Nanobody design against a Bacillota Smr domain

The target was an Smr domain-containing protein from Bacillota, possibly just one domain of it.

Target sequence: MRLINIEHGYPKVEEAIKKLKFELSTLRRIGVREVKVIHGYGSSGTGGSIRQAAHRYLSEQQRIGRIKNFCAGESFGPFEAAGRKMLELSPGLRKDPDWGRQNDGITIVLLR

Starting nanobody: EVQLVESGGGLVQAGGSLRLSCVASGITISGSSLAWYRQPPGNERDWVATIRGSSTAYADSVKGRFTVSRDNAKNTLYLQMNSLEPEDTATYYCWDASNKIWGQGTLVTVSS

Modelled complex:
């Protein structure tokens, strides 16, 4: 699984999403199927604006068919339908260290 | 101070049983999503089992042999491990997803 860290250096939301767009496009072109996006959540109660923007972008990419699916880290586990769907699409994700952790600082992406 | 402390690990022969405990202090585990993970020597941390409310889920490799439970009055998470195999050799960690805290781990060694 390839990692994209868009929170490093605490960038502005626009900069973080620009990096996400570029990195996902590159990985998709070279045939990468599974990506973990590290976006953080916001520790001081200012809350995950990068996370929210990343999810908006990923939702649009799914709608237009560029990604197969994505799953918020807090839903990436056995008790959530979203997590179970990710395993149906990519069974190897069960071995990821974040499976079942409810890690709201990451999002799992399946590229087409 | 907020802590999760695992105990009950040790050396056991294949086919044997162990019960692991994870005692929480400084937090209450009732209402939390709690999990066991294990890290085999030289490998990544793997999900083992999760308990949330009355619901449990298990990795395929341990299903039918391991049982996760908790005692809210003792603020303790348990893992009953039966029919142990050498492949179960690992450091076992408890995880509280609601409070986002790991235990320090307890080593289980299963000899043939």
């Amino acid at each position: 699984m390839r990692l994209i860290n868009i929170e490093h250096g605490y960038p502005k939301v626009e900069e973080a999403i620009k990096k996400l767009k570029f990195e996902l496009s590159t990985l998709r072109r070279i045939g990468v199927r599974e990506v973990k996006v590290i976006h953080g959540y916001g520790s001081s109660g200012t809350g995950g604006s990068i996370r929210q923007a990343a999810h908006r972008y990923l939702s649009e990419q799914q709608r237009i068919g560029r990604i197969k699916n994505f799953c918020a880290g807090e839903s990436f586990g056995p008790f959530e339908a979203a997590g179970r769907k990710m395993l149906e699409l990519s069974p190897g994700l069960r071995k990821d260290p974040d499976w079942g952790r409810q890690n709201d600082g990451i999002t799992i992406v399946l590229l087409r | 101070e907020v802590q999760l402390v695992e105990s009950g690990g040790g050396l056991v022969q294949a086919g044997g049983s162990l019960r692991l405990s994870c005692v929480a202090s400084g937090i209450t585990i009732s209402g939390s999503s709690l999990a066991w993970y294990r890290q085999p020597p030289g490998n990544e941390r793997d999900w083992v089992a999760t308990i949330r409310g009355s619901s449990t889920a298990y990795a395929d490799s341990v299903k039918g042999r391991f049982t996760v439970s908790r005692d809210n009055a003792k603020n303790t998470l348990y893992l009953q491990m039966n029919s142990l195999e050498p492949e179960d050799t690992a450091t076992y960690y408890c995880w509280d997803a609601s409070n986002k805290i790991w235990g320090q781990g307890t080593l289980v060694t299963v000899s043939s």

The site comprised the target's loop residues Pro78, Phe79, Glu80, Pro97 and Trp99 to Gln102, together with Arg94 and Lys95 in a helix. Numbering is sequential along each chain and follows no antibody scheme. However plausible, the structures and binding effects here were all computed, not measured. Each step changed the nanobody and was compared with the parent, the best design up to then.

Step 1. Consider W95E with A97D, both in CDR3: predicted affinity fell relative to the parent. Trp95 had lain against the target's Arg101 and hydrogen-bonded to its backbone, while Ala97 rested on Gln102. The variant could not be placed reliably. Acids near an arginine might look attractive, but they probably made poor substitutes for a broad ring and a small nonpolar group.

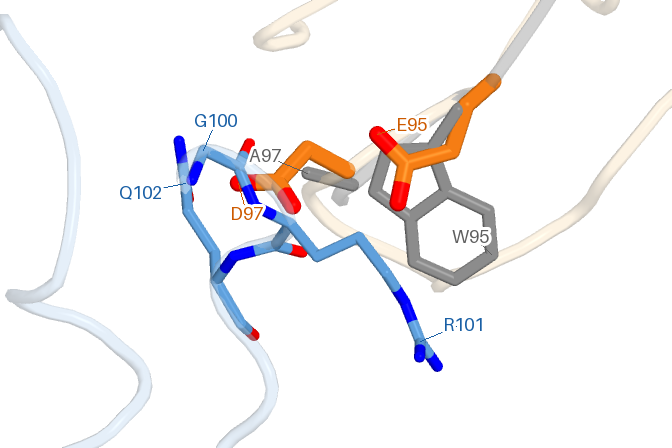
W95E and A97D laid onto the parent's pose near Gly100, Arg101 and Gln102, with old side chains gray, new ones orange and target residues blue. Here and below, any dashes link polar atoms that lie close in one sampled model; the text counts only contacts that most of the models share.

Step 2. The variant with S33L in CDR1 and R52G in CDR2 was predicted to bind worse. Ser33 had hydrogen-bonded to the target's Gln102, and Arg52 had leaned on Phe79 while forming a salt bridge with Glu80. Leucine has no hydroxyl and glycine no side chain, so either loss could explain why no dependable binding mode emerged.

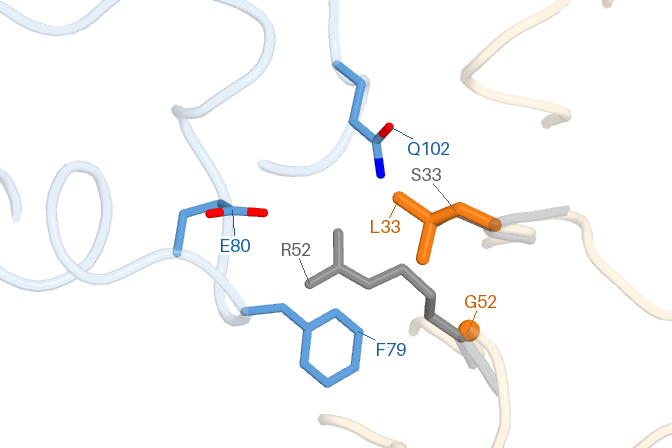
S33L and R52G overlaid on the parent's pose beside Phe79, Glu80 and Gln102.

Step 3. Put simply, K100R in CDR3 made the nanobody stick less tightly in the prediction. Lys100 had formed a salt bridge with the target's Asp104. Arginine kept the positive charge, yet the complex became uncertain. Its wider tip may have fitted poorly, though the contacts gave no clear reason.

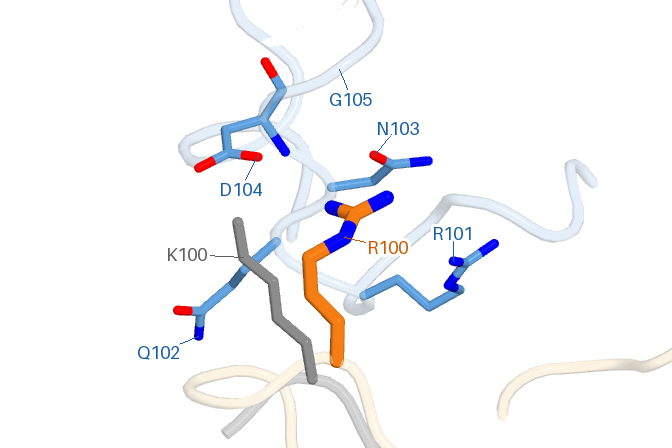
K100R overlaid on the parent's pose near the target's Arg101 to Gly105.

Step 4. T28S in CDR1 with S55R in CDR2: predicted to be a better binder. Position 28 made no lasting target contact before or after. Arg55 lay against the target's Phe79, as serine had, and its longer side chain may have covered the ring better despite the like charge of the target's nearby Arg84. In the framework, Asp46 settled against the target's Lys95 and Glu44 left Pro97. Neither change was tested alone, and both were carried forward.

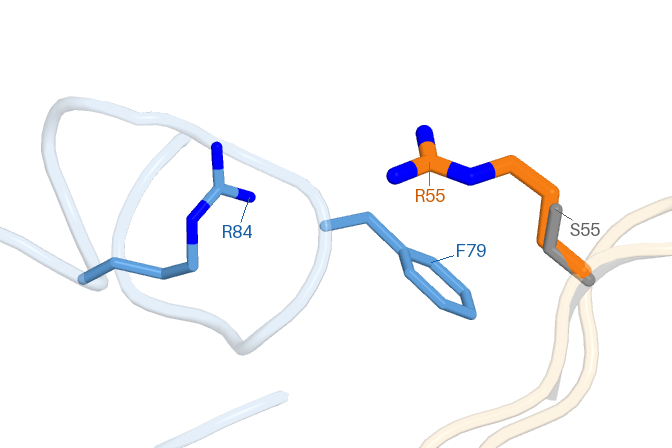
S55R with the target's Phe79 and Arg84.

Step 5. Consider S33T with A59E in CDR2, which raised the predicted affinity. Thr33 only grazed the target's Gln102, as Ser33 did in this parent. Ala59 had made no consistent contact, whereas Glu59 just reached the target's Arg94, an opposite charge. Meanwhile the nanobody's Asp46 lost its packing and salt bridge with Lys95. These contacts did not clearly account for the gain, but the pair joined the parent.

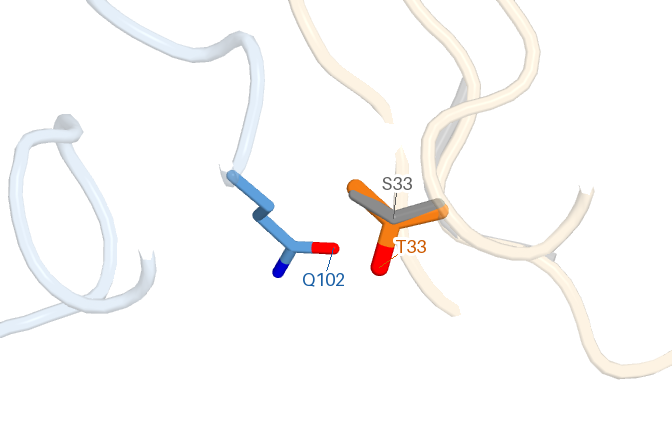
S33T next to the target's Gln102.

Step 6. The T33E and A97P variant was expected to bind far worse. Thr33 had brushed the target's Gln102 and Ala97 had sat against it, but the variant had no trustworthy placement. Glutamate may have been too long for the space, or proline may have bent CDR3 out of shape.

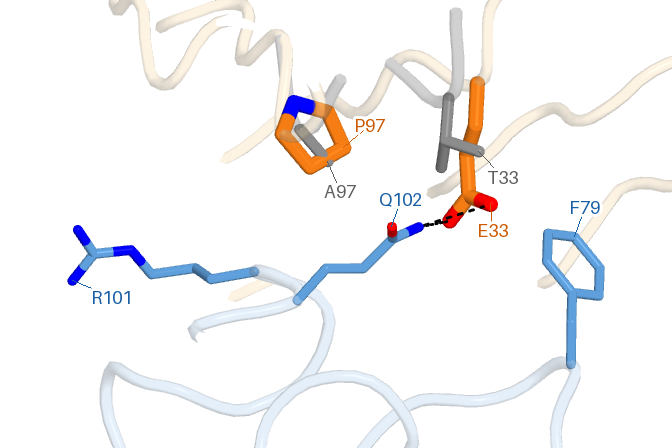
T33E and A97P near the target's Phe79, Arg101 and Gln102.

Step 7. R52M with R55K was predicted to make the nanobody stick far less tightly. Both arginines had rested on the target's Phe79, and Arg52 had also paired with Glu80. The new complex was too uncertain to read. Methionine cannot form that salt bridge, and neither replacement has arginine's flat guanidinium group, which suits an aromatic neighbour.

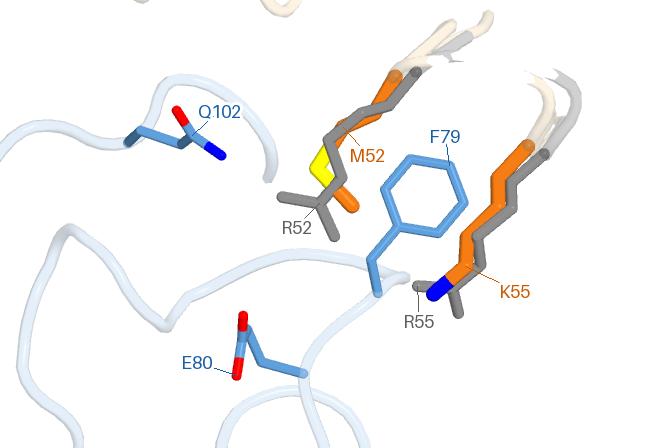
R52M and R55K near the target's Phe79, Glu80 and Gln102.

Step 8. A57L in CDR2: modelled as a far worse binder. Ala57 had nestled against the target's Pro78 and Phe79, and with leucine there the nanobody found no convincing position. The patch was nonpolar, but it apparently had room for a methyl group and little more.

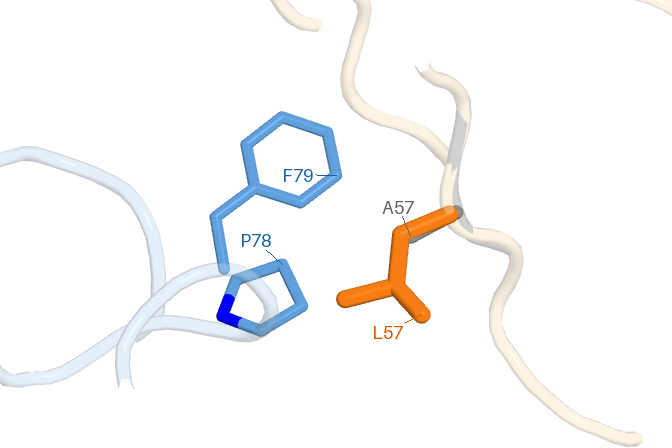
A57L overlaid on the parent's pose against Pro78 and Phe79.

Step 9. With T33H, the modelled affinity dropped below the parent's. Where threonine had only skimmed the target's Gln102, histidine pressed against it and formed a hydrogen bond. The added contact did not explain the decline. The larger ring may have cost more in fit or in lost hydration than the bond repaid.

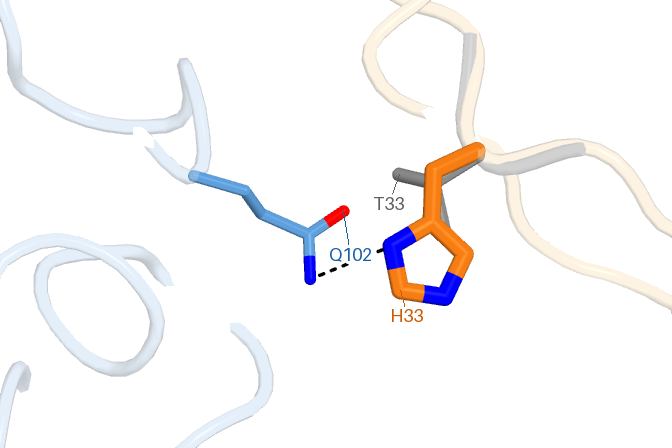
T33H beside the target's Gln102.

Step 10. The variant carrying T56V in CDR2 and K100S was predicted to bind far worse. Thr56 had been at the edge of the target's Phe79, and Lys100 by now made only glancing contact with Gln102 and Asp104. The variant could not be positioned with confidence, which such light contacts hardly explained. Losing lysine's charge and reach was one possible cause.

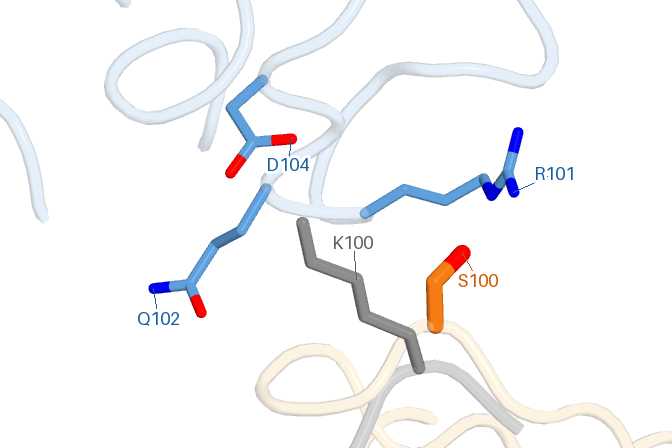
K100S overlaid on the parent's pose near Arg101, Gln102 and Asp104.

Step 11. In short, W95Y with K100P was expected to loosen binding greatly. Trp95 had covered the target's Arg101 and bonded to its backbone, while Lys100 lightly met Gln102 and Asp104. No reliable complex resulted. Tyrosine is aromatic but smaller, with its hydrogen-bond donor placed differently, and proline both removes the charge and constrains the loop. Either could have been responsible.

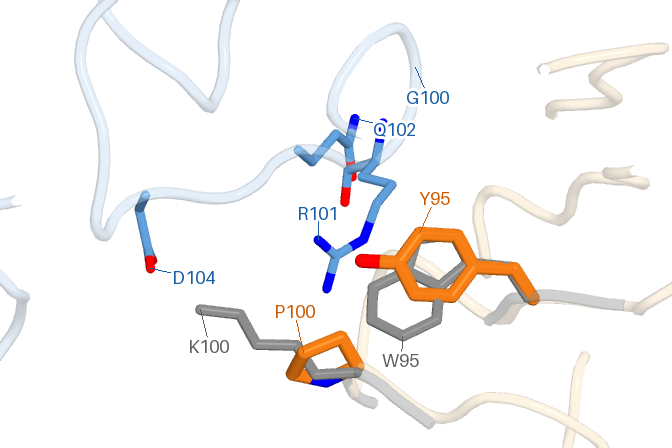
W95Y and K100P overlaid on the parent's pose near Gly100, Arg101, Gln102 and Asp104.

Step 12. T50S in CDR2: predicted to be a far better binder. Serine stayed against the target's Phe79, as threonine had, and the gains appeared around it. The nanobody's Thr33 now met Phe79 too, and both Thr33 and Arg52 hydrogen-bonded to the target's Gln102. Removing a methyl group seemed to let the surfaces settle closer together. This variant became the parent.

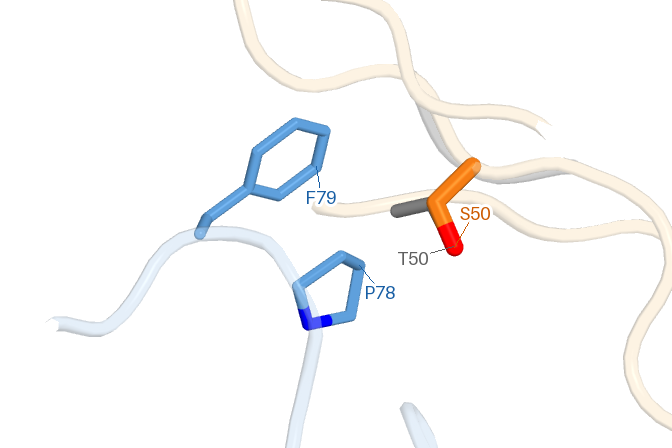
T50S beside the target's Pro78 and Phe79.

Step 13. Consider T33R with E59R, which sharply lowered the predicted affinity. Thr33 had lain against the target's Phe79 and bonded to Gln102, and Glu59 in this parent had a salt bridge to Arg94. The variant's binding mode was unresolved. Arginine probably crowded position 33, while at 59 it would have turned attraction into repulsion.

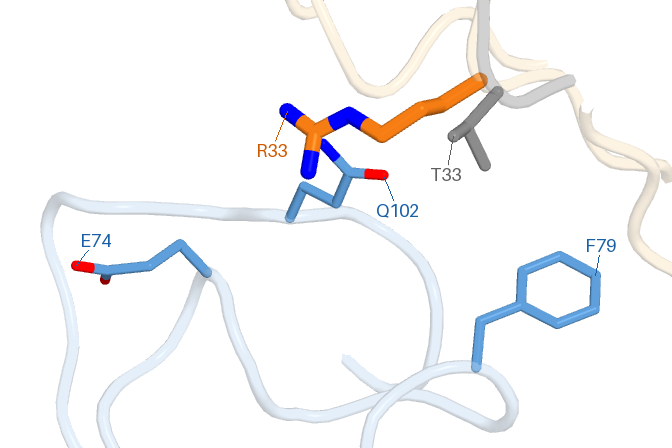
T33R overlaid on the parent's pose near Glu74, Phe79 and Gln102.

Step 14. The R52Y and A57D variant was computed to bind far worse. Arg52 had engaged the target's Phe79, Glu80 and Gln102, and Ala57 had fitted against Pro78 and Phe79. No credible arrangement was found for the variant. Tyrosine could not supply the charge for Glu80, and aspartate would have pushed a charge into a snug nonpolar spot.

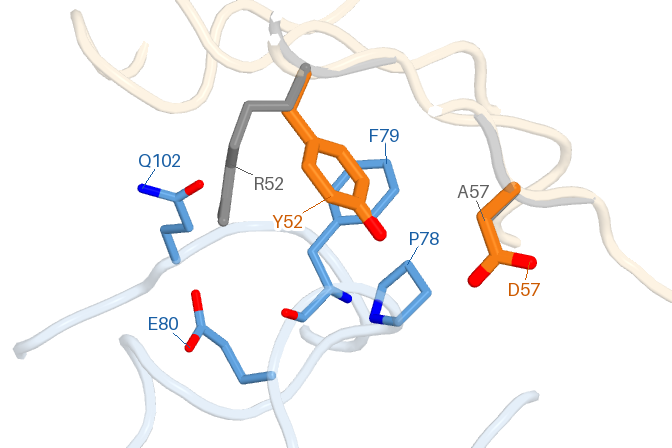
R52Y and A57D overlaid on the parent's pose near Pro78, Phe79, Glu80 and Gln102.

Step 15. R52K with A57T made the nanobody stick less tightly, by prediction. Lys52 remained against the target's Phe79 but lost arginine's salt bridge to Glu80 and hydrogen bond to Gln102. Thr57 kept alanine's contacts with Pro78 and Phe79. The visible losses suggested that position 52 needed arginine's reach and forked tip as well as its charge, though threonine's bulk may also have counted.

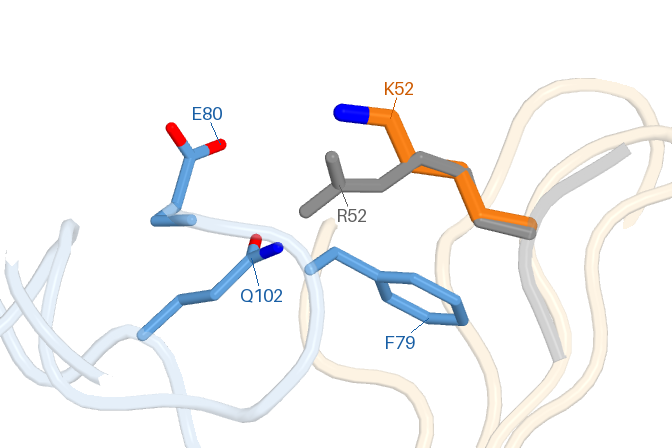
R52K with the target's Phe79, Glu80 and Gln102.

Step 16. T56I: predicted to be a roughly neutral change. Isoleucine, like threonine, made only marginal contact with the target's Phe79, so its extra nonpolar surface presumably went unused. The framework's Asp60 lost its salt bridge to the target's Arg94 without evident cost. The parent was kept.

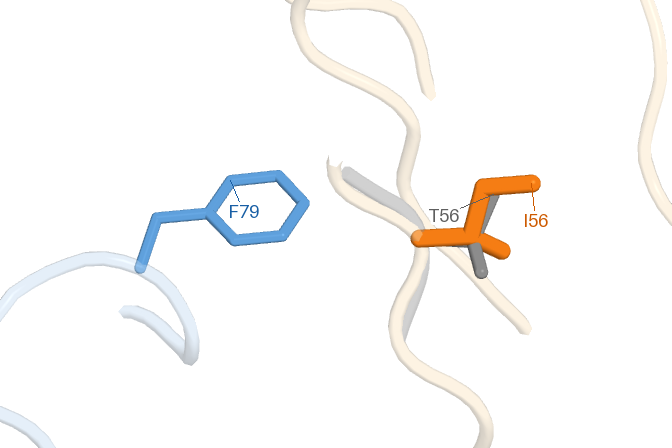
T56I near the target's Phe79.

Step 17. With S50E and T56V together, predicted affinity fell far below the parent's. Glu50 reached beyond serine's contact with Phe79 to the target's Pro78 and Gly100, while Val56 stayed at the fringe of Phe79. Elsewhere the nanobody's Thr33 came off Phe79, Trp47 came off Arg94, and Arg52 lost its bond to Gln102. Since isoleucine had been tolerated at 56, the likelier cause was glutamate wedging a charge into a spot that favored something small.

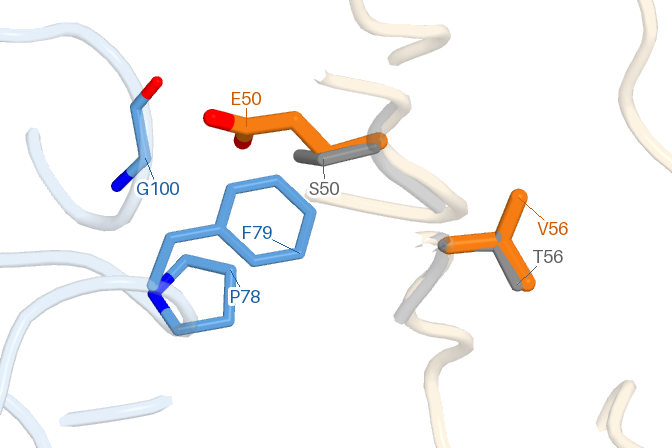
S50E and T56V with the target's Pro78, Phe79 and Gly100.

The best design came from step 12 and carried T28S, S33T, T50S, S55R and A59E. It was predicted to bind far better than the starting nanobody, with a confidently modelled interface.

Final sequence: EVQLVESGGGLVQAGGSLRLSCVASGISISGSTLAWYRQPPGNERDWVASIRGSRTAYEDSVKGRFTVSRDNAKNTLYLQMNSLEPEDTATYYCWDASNKIWGQGTLVTVSS

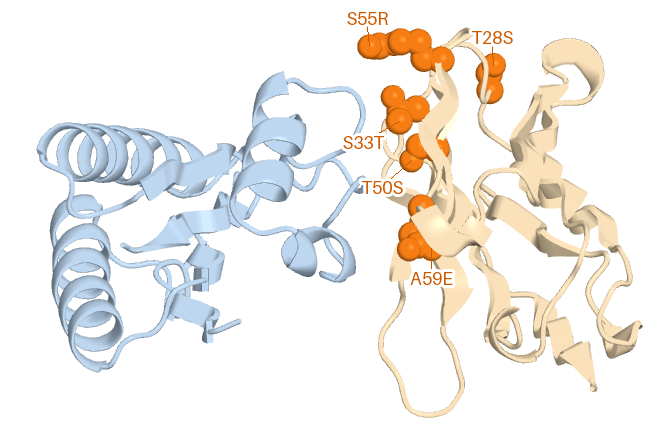
The final complex, with the target pale blue, the nanobody pale orange and side chains that differ from the start as orange spheres.

The predictions favored a close fit around the target's Phe79, built from small side chains and flanking arginines. Serine suited nanobody position 50 and alanine 57, with threonine at 33 reaching both Phe79 and Gln102. Arg52 linked Phe79, Glu80 and Gln102, and every variant replacing it fared worse, although each carried a second change. Arg55 also lay on the ring, while position 56 tolerated isoleucine.

The target's Arg101 was held by the nanobody's Tyr37, Trp95 and Trp102, with Tyr37 and Trp95 also bonding to the backbone of that loop. Ala97 and Lys100 met Gln102, the lysine through a backbone hydrogen bond. The acidic Glu59 and Asp60 paired with the target's Arg94, Trp47 lay against Pro78, Arg94 and Trp99, and Glu44 rested on Pro97. The framework contacts were never tested by direct changes.

The predictions argued against bulky or charged side chains at 33, 50 and 57, and against replacing Arg52 or Lys100 even with the same charge. Less firmly, because the changes came in pairs, they disfavored replacing Trp95, putting proline in CDR3 or setting a positive charge opposite Arg94.